# Side-chain requirements of a minibinder against bacterial phospholipase D

The target, a bacterial phospholipase D, has the sequence: MKNLATWLLAAAFTTAALPAFAVEPSVQVGYSPEGSARVLVLSAIDSAKTSIRMMAYSFTAPDIMKALVAAKKRGVDVKIVIDERGNTGRASIAAMNYIANSGIPLRTDSDFPIQHDKVIIVDNVTVETGSFNFTKAAETKNSENAVVIWNMPKLAESFLEHWQDRWNRGRDYRSSY

The starting minibinder, 63 residues long, has the sequence: MEISLEEFKKRYRVENNAEPKKGQAYRLFRPDGTPAGILQVTKSGEWYVFDYTTQQAYKVILD

Predicted complex (target, then binder):
């Protein structure tokens, strides 16, 4: 059976319009524990050319932290705001220190009972969202969904306004080493 | 758009040199190690690539 619908959605990135930055939007979904959510979340980070704006609750997964630092090393402007109370454990502190020591601006937000967002905004045009906390358990154990919405600038703008509000409330995190 | 398996192997390296399996997805890198795209393999064994540089989707022709 040919998956023609999947192929057509994948091919929808073609554009003929000026400016040359306009491409067709598309949506991909991944699941845990099957592995595709992990791949999709990492792929959103890997795809970044200019900027990453990230919100998180639990913030611990080593491979995601490495991908964020690799983006920073490529020259991507990375900024991250996470929940304060959800990130006091040893794994969170290790991840936060790694991020901060890499020169990535990181803030903690305590203005809400939980900052429960799990969002990556890439290059001001792409949004990753879903149930997937940025944790090893979300990658390999929990039932999760993750969605990447490629090239939807208006949606990304809405998420960026939301991100900016939470960032403005945040406190700068300084590494404990 | 379509590319041959030979062209896929020229452009991309699969994460950890994994052998692609049905129903799975993989990160793709350029030979120089920079991120290149995502490979999705359908349950029927078809390979689809999304390339971050071209922002194009390709079906890989597997002989």
């Amino acid at each position: 059976m040919k998956n023609l619908a999947t192929w057509l959605l994948a091919a929808a990135f073609t554009t003929a319009a000026l400016p040359a930055f306009a491409v067709e939007p598309s949506v991909q979904v991944g699941y845990s524990p099957e592995g595709s959510a992990r791949v999709l979340v990492l792929s959103a980070i890997d795809s970044a050319k200019t900027s990453i704006r990230m919100m998180a609750y639990s913030f611990t997964a080593p491979d995601i932290m490495k991908a964020l630092v690799a983006a920073k090393k490529r020259g991507v402007d990375v900024k991250i705001v996470i929940d304060e109370r959800g990130n006091t454990g040893r794994a969170s502190i290790a991840a936060m220190n790694y991020i901060a020591n890499s020169g990535i601006p990181l803030r903690t937000d305590s203005d809400f009972p939980i900052q429960h967002d799990k969002v990556i905004i890439v290059d001001n045009v792409t949004v990753e969202t879903g149930s997937f906390n940025f944790t090893k358990a979300a990658e390999t154990k929990n039932s999760e969904n993750a969605v990447v919405i490629w090239n939807m600038p208006k949606l990304a703008e809405s998420f960026l306004e939301h991100w900016q509000d939470r960032w403005n409330r945040g406190r700068d995190y300084r590494s404990s080493y | 758009m379509e590319i041959s398996l030979e062209e896929f192997k020229k452009r991309y390296r699969v994460e950890n040199n994994a052998e692609p399996k049905k129903g799975q997805a993989y990160r793709l890198f350029r030979p120089d190690g920079t991120p290149a795209g995502i490979l999705q393999v359908t349950k029927s064994g078809e390979w689809y690539v999304f390339d971050y540089t071209t922002q194009q989707a390709y079906k890989v022709i597997l002989d």

The site centres on a target helix bearing Arg38, Val39, Leu42, Ser43, Asp46 and Ser47, with Trp150 on a nearby strand. In the starting complex, binder Glu15 and Arg27 form salt bridges with target Arg38 and Asp46, respectively. Binder Ala25, Pro35, Ile38 and Tyr52 lie against the helix, and binder Phe50 and Tyr52 meet target Trp150.

Every structure and outcome described here is a computational prediction, not a measurement. Each trial makes one or more swaps in the template, meaning the best design so far, and is ranked against it.

## Trial 1: p.Arg27Trp

The swap p.Arg27Trp ranks far worse than the template. On the binder's second strand, Arg27 rests against target Leu42 and pairs with Asp46, despite the like charge of target Arg38 nearby. Tryptophan yields no reliable pose, plausibly because its rigid, neutral ring cannot replace the salt bridge.

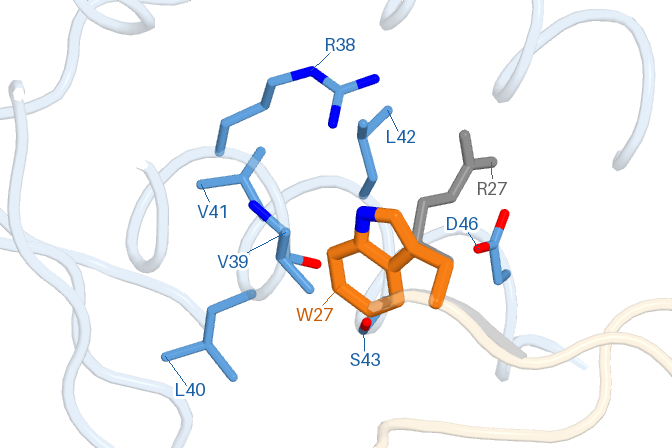
The p.Arg27Trp variant laid onto the template's pose, with the old side chain gray, the new one orange, and target residues including Arg38, Leu42 and Asp46 blue. Throughout, dashed lines are the polar contacts of just the one model drawn; the description keeps to bonds found in a majority of the models.

## Trial 2: p.Arg27Ile

With p.Arg27Ile, the design also ranks far worse. Isoleucine could in principle suit target Leu42, but offers no charge to Asp46, and the binder cannot be placed with confidence. Hydrophobic character alone seems insufficient here.

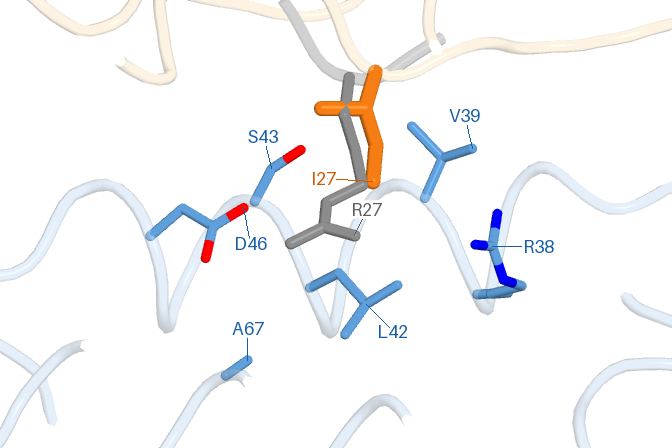
The swap p.Arg27Ile beside target Arg38, Leu42 and Asp46.

## Trial 3: p.Tyr58His

The ranking is about the same after p.Tyr58His, and the template stands. Neither ring at this position on the binder's fifth strand keeps a steady contact with the target, although the pose shifts.

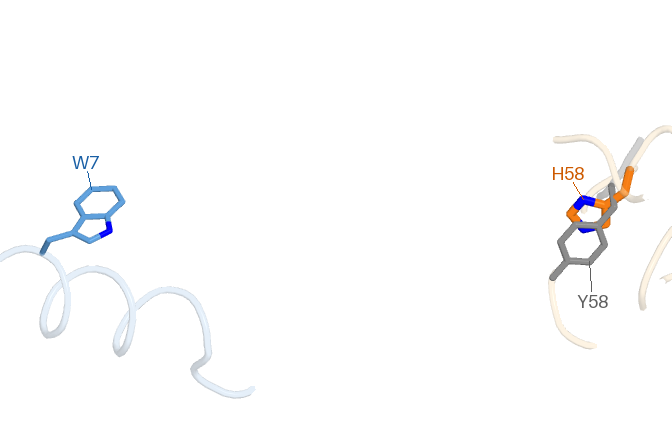
The swap p.Tyr58His, drawn with target Trp7.

## Trial 4: p.Gln55Ile

The p.Gln55Ile variant ranks roughly level with the template and is not kept. Gln55, on the binder's fifth strand, only grazes target Val23 and Asn151, whereas isoleucine settles against Val23 and Trp150. As the pose moves, binder Phe50 reaches target Ser26, but binder Glu15 loses its bridge to target Arg38 and binder Tyr52 leaves target Asp46. The gains and losses may cancel.

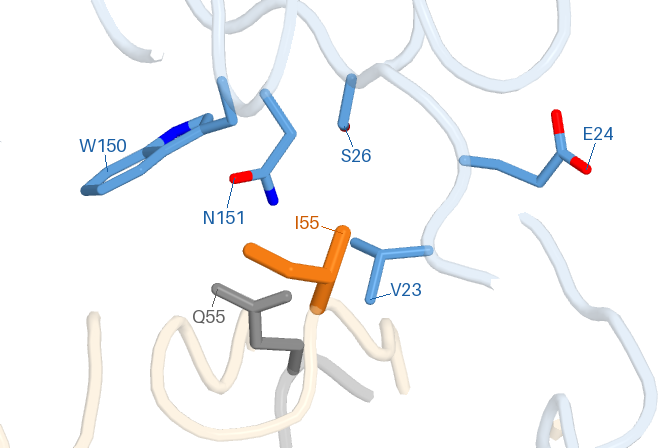
The swap p.Gln55Ile with target Val23, Trp150 and Asn151.

## Trial 5: p.Glu2Leu

Introducing p.Glu2Leu leaves the ranking essentially unchanged, so Glu2 stays. The pose shifts, but this position on the binder's first strand has no lasting target contact, whether charged or hydrophobic.

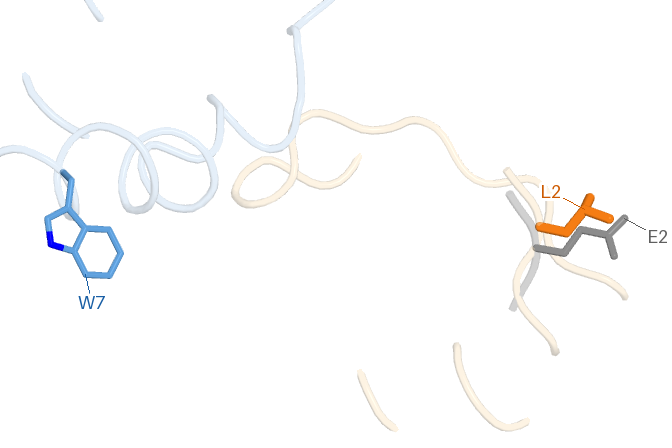
The swap p.Glu2Leu, drawn with target Trp7.

## Trial 6: p.Gln56His

The swap p.Gln56His ranks about the same and is not carried forward. The binder again moves, yet neither glutamine nor histidine engages the target consistently from this fifth-strand position.

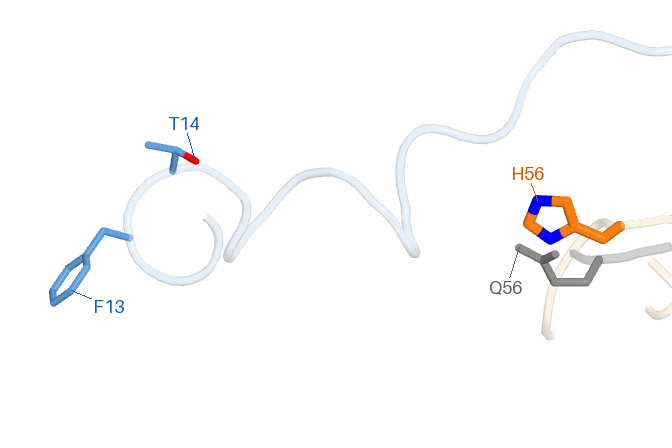
The swap p.Gln56His, drawn with target Phe13 and Thr14.

## Trial 7: p.Arg27Asp

The design carrying p.Arg27Asp ranks far worse. A short, negative side chain replaces the long, positive partner of target Asp46, and no dependable pose emerges. Loss of the salt bridge and of the packing against target Leu42 is a likely cause, perhaps compounded by repulsion between carboxylates.

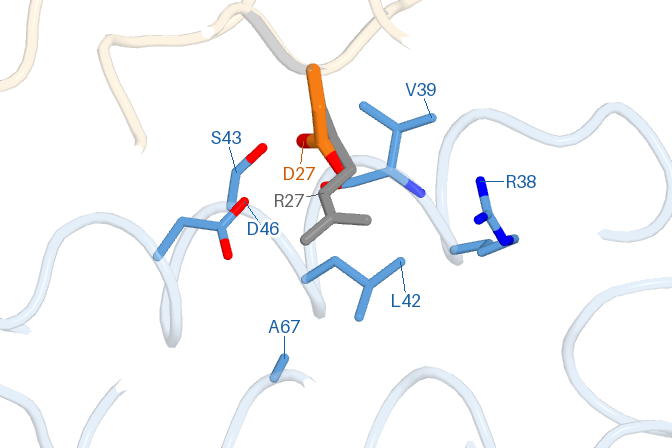
The p.Arg27Asp variant laid onto the template's pose, with target Arg38, Leu42 and Asp46.

## Trial 8: p.Phe50Ile

After p.Phe50Ile the design ranks worse, and Phe50 is retained. From the binder's fourth strand, phenylalanine lies against target Phe13 and Trp150. Isoleucine, in a shifted pose, merely brushes target Gln28. The smaller, branched side chain probably lacks the reach and flat face that suit these aromatic partners.

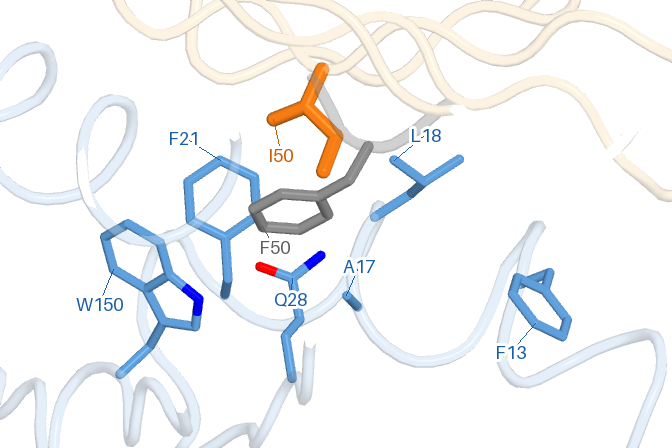
The swap p.Phe50Ile with target Phe13, Gln28 and Trp150.

## Trial 9: p.Tyr52Ser

The swap p.Tyr52Ser ranks worse than the template. Tyr52, in a binder loop, hydrogen-bonds to the side chain and backbone of target Ser43 and covers Ser43, Asp46, Ser47 and Trp150. Serine only skims Ser43 and Ser47. The altered pose brings binder Ile38 against target Leu40, but this apparently does not make up for the missing ring.

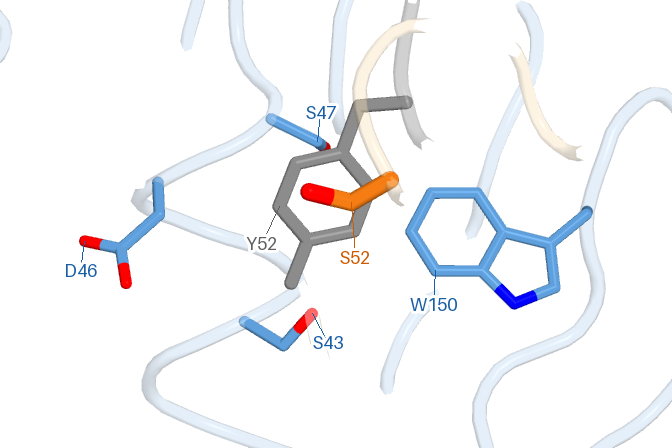
The swap p.Tyr52Ser with target Ser43, Asp46, Ser47 and Trp150.

## Trial 10: p.Pro35Asn/p.Tyr58Leu

Together, p.Pro35Asn/p.Tyr58Leu rank far worse, and neither is kept. In the template, binder Pro35 rests against target Asp46 and Arg74, while binder Tyr58 has no stable partner. The variant's placement is uncertain. Losing proline's packing and its restraint on the loop is a plausible explanation, but neither swap is tested alone.

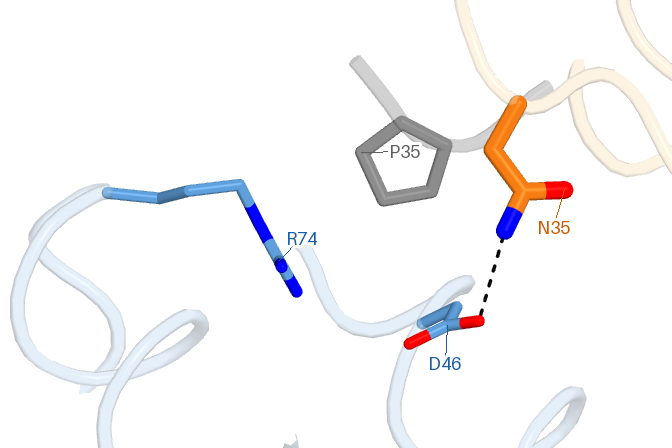
The swap p.Pro35Asn with target Asp46 and Arg74.

## Trial 11: p.Tyr52Glu

With p.Tyr52Glu, the design ranks far worse. The ring that spans the target helix and Trp150 is gone, and no trustworthy pose remains. Glutamate would also bring a negative charge near target Asp46, which may explain why it fares worse than serine.

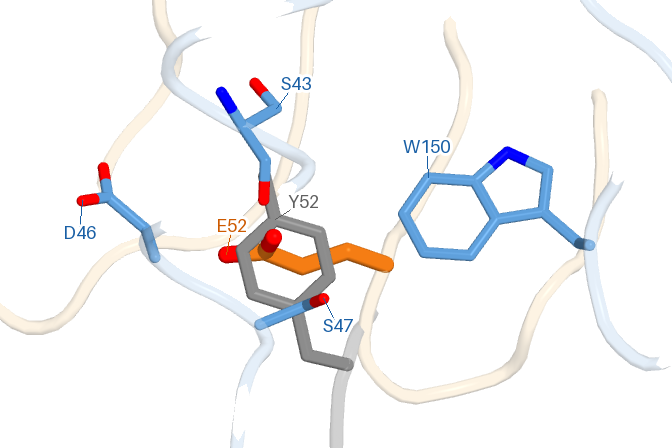
The swap p.Tyr52Glu with target Ser43, Asp46, Ser47 and Trp150.

## Trial 12: p.Tyr52Phe/p.Ala57Asn

The pair p.Tyr52Phe/p.Ala57Asn ranks better and becomes the template. In a shifted pose, binder Phe52 still covers target Ser43, Asp46, Ser47 and Trp150, without tyrosine's hydrogen bonds. On the binder's fifth strand, position 57 trades a glancing contact with target Phe13 for similarly light ones with Ser26 and Gln28. The gain cannot be assigned to either swap, but the tyrosine hydroxyl appears dispensable in this combination.

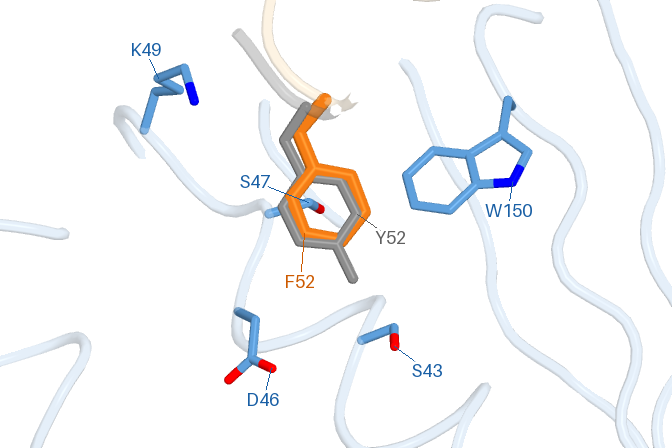
The swap p.Tyr52Phe with target Ser43, Asp46, Ser47 and Trp150.

## Trial 13: p.Arg27Lys

Against the new template, p.Arg27Lys ranks far worse. Lysine keeps the positive charge but forms no salt bridge, making only faint contact with target Val39, Leu42, Ser43 and Asp46. Binder Gln40 gains a hydrogen bond to the backbone of target Val29, while binder Glu15 loses its bridge to target Arg38. The position seems to need arginine's reach and broad guanidinium group as well as its charge.

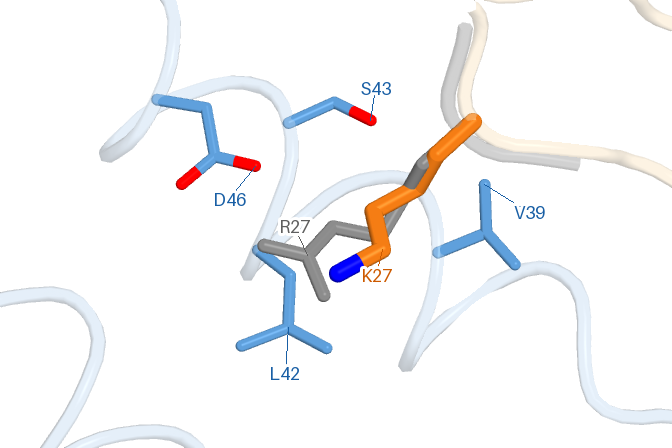
The swap p.Arg27Lys with target Val39, Leu42, Ser43 and Asp46.

## Trial 14: p.Thr53Asp

The p.Thr53Asp variant ranks better and is carried forward. Thr53, in a binder loop, has no regular target contact, whereas aspartate forms a salt bridge with target Lys49. This added charge pair, directly beside binder Phe52, probably accounts for the gain.

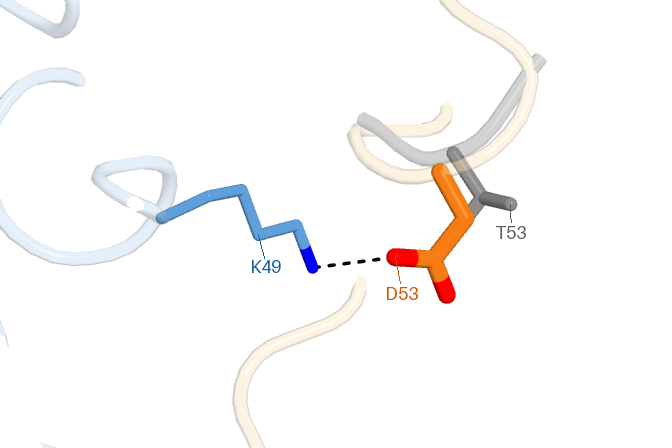
The swap p.Thr53Asp with target Lys49.

## Trial 15: p.Tyr26Leu

With p.Tyr26Leu the design ranks about the same, and Tyr26 stays. Both side chains make only marginal contact with target Val39 from the binder's second strand, so little changes at the interface.

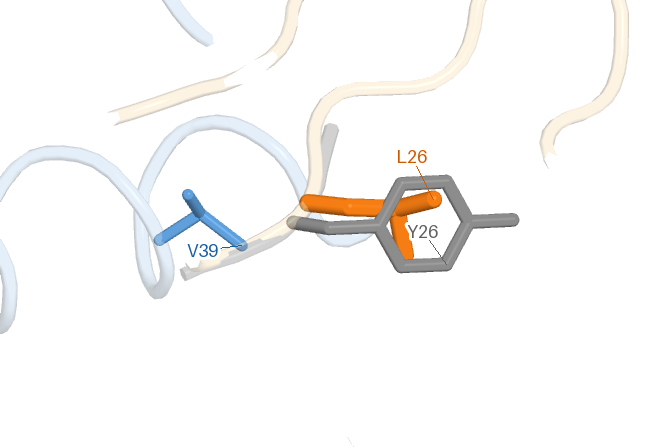
The swap p.Tyr26Leu with target Val39.

## Trial 16: p.Arg27Pro/p.Ile38Val

The combination p.Arg27Pro/p.Ile38Val ranks far worse and is dropped. Proline meets target Val39 but gives up arginine's contacts with Leu42 and Asp46. On the binder's third strand, Val38 keeps isoleucine's contact with target Ser43 and adds Leu40. Proline, which also lacks the backbone NH used in strand pairing, is the likelier cause given the other results at position 27, although the swaps are not separated.

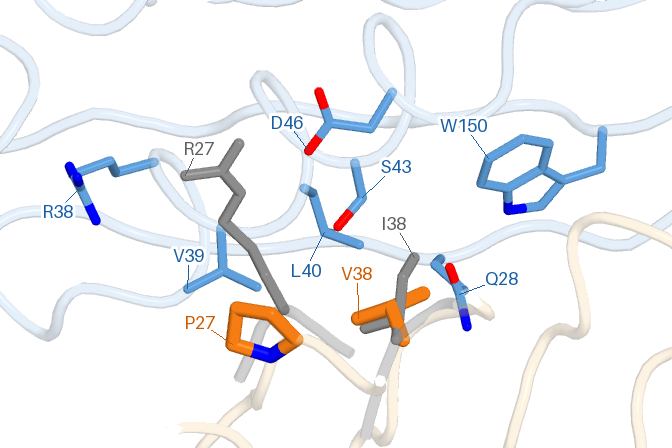
The swaps p.Arg27Pro/p.Ile38Val with target Val39, Leu40, Ser43 and Asp46.

## Trial 17: p.Phe52Ile

The design ranks worse with p.Phe52Ile, so Phe52 remains. Isoleucine holds on to target Asp46 and Ser47 but loses Ser43 and Trp150. Elsewhere, binder Ile38 and Phe50 gain contact with target Val39 and Gln28, respectively. Read alongside serine and glutamate, this suggests that an aromatic ring best spans the surface from the helix to Trp150.

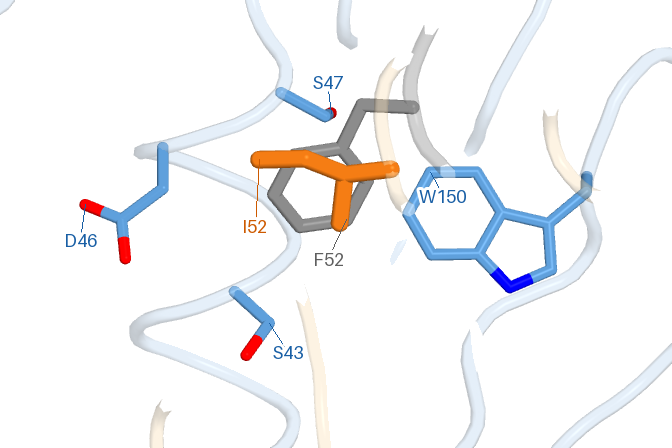
The swap p.Phe52Ile with target Ser43, Asp46, Ser47 and Trp150.

## Trial 18: p.Gln55Lys

The swap p.Gln55Lys ranks about level and is not adopted. In the current template, binder Gln55 lies against target Val23 and hydrogen-bonds to Asn151. Lysine keeps only the Val23 contact, while binder Ile38 gains one with target Val39. The hydrogen bond appears either minor or readily offset.

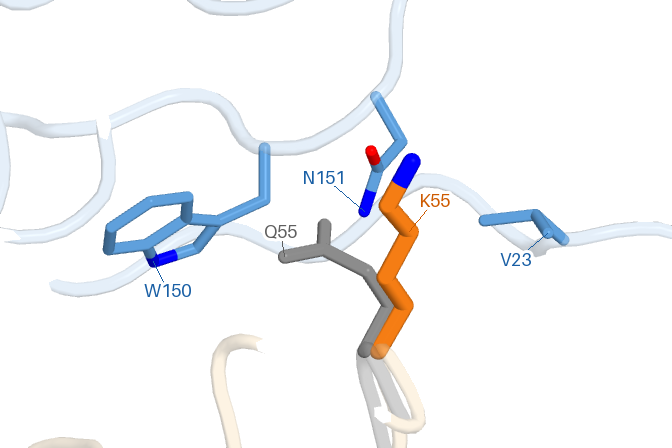
The swap p.Gln55Lys with target Val23, Trp150 and Asn151.

## Trial 19: p.Ala25Met

With p.Ala25Met, the design ranks better and becomes the template. Ala25, on the binder's second strand, sits against target Ser36 and Val39. Methionine preserves both contacts and extends to Leu40, while binder Arg27 gains packing against target Val39. The longer, flexible side chain probably covers this hydrophobic part of the helix more fully.

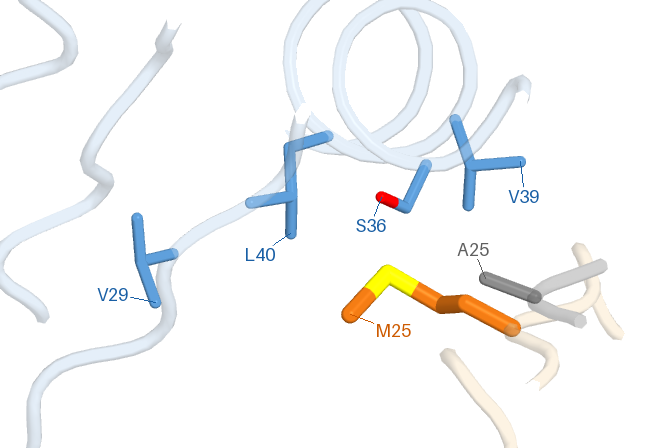
The swap p.Ala25Met with target Ser36, Val39 and Leu40.

## The final design and what the target favors

The best design carries p.Ala25Met/p.Tyr52Phe/p.Thr53Asp/p.Ala57Asn. It ranks far better than the start, and its interface is predicted with confidence.

Its sequence is: MEISLEEFKKRYRVENNAEPKKGQMYRLFRPDGTPAGILQVTKSGEWYVFDFDTQQNYKVILD

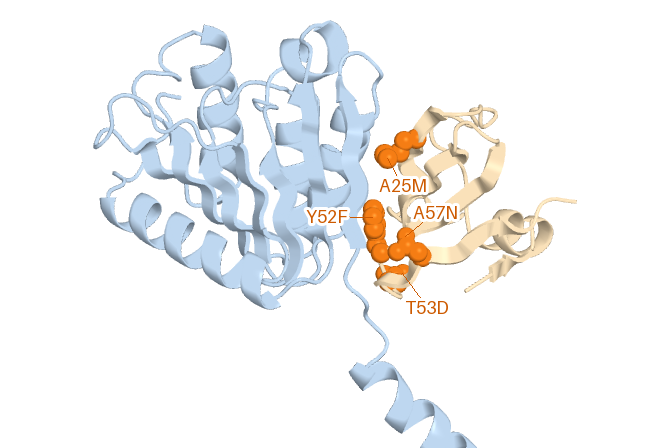
The whole final complex, with the target pale blue, the binder pale orange and the side chains that differ from the start as orange spheres.

The predictions favor arginine at binder position 27, where it pairs with target Asp46 and lies along Val39 and Leu42. They also favor aromatic rings at binder positions 50 and 52, both meeting target Trp150 and the latter covering Ser43, Asp46 and Ser47. Around this core, they reward a long hydrophobic side chain, methionine, at binder position 25 to reach target Leu40, and an acidic one, aspartate, at 53 to pair with target Lys49.

Binder Glu15, Pro35, Ile38 and Asn57 support the modelled interface through target Arg38, Asp46, Ser43 and Ser26, respectively, with Asn57 forming a hydrogen bond in the final complex. None of these contributions is tested in isolation. Binder positions 2, 26, 55, 56 and 58 tolerate the single swaps tried without benefiting from them.

The predictions argue against replacing binder Arg27, even with lysine, against exchanging the rings at 50 or 52 for smaller, nonaromatic side chains, and particularly against glutamate at 52, beside target Asp46.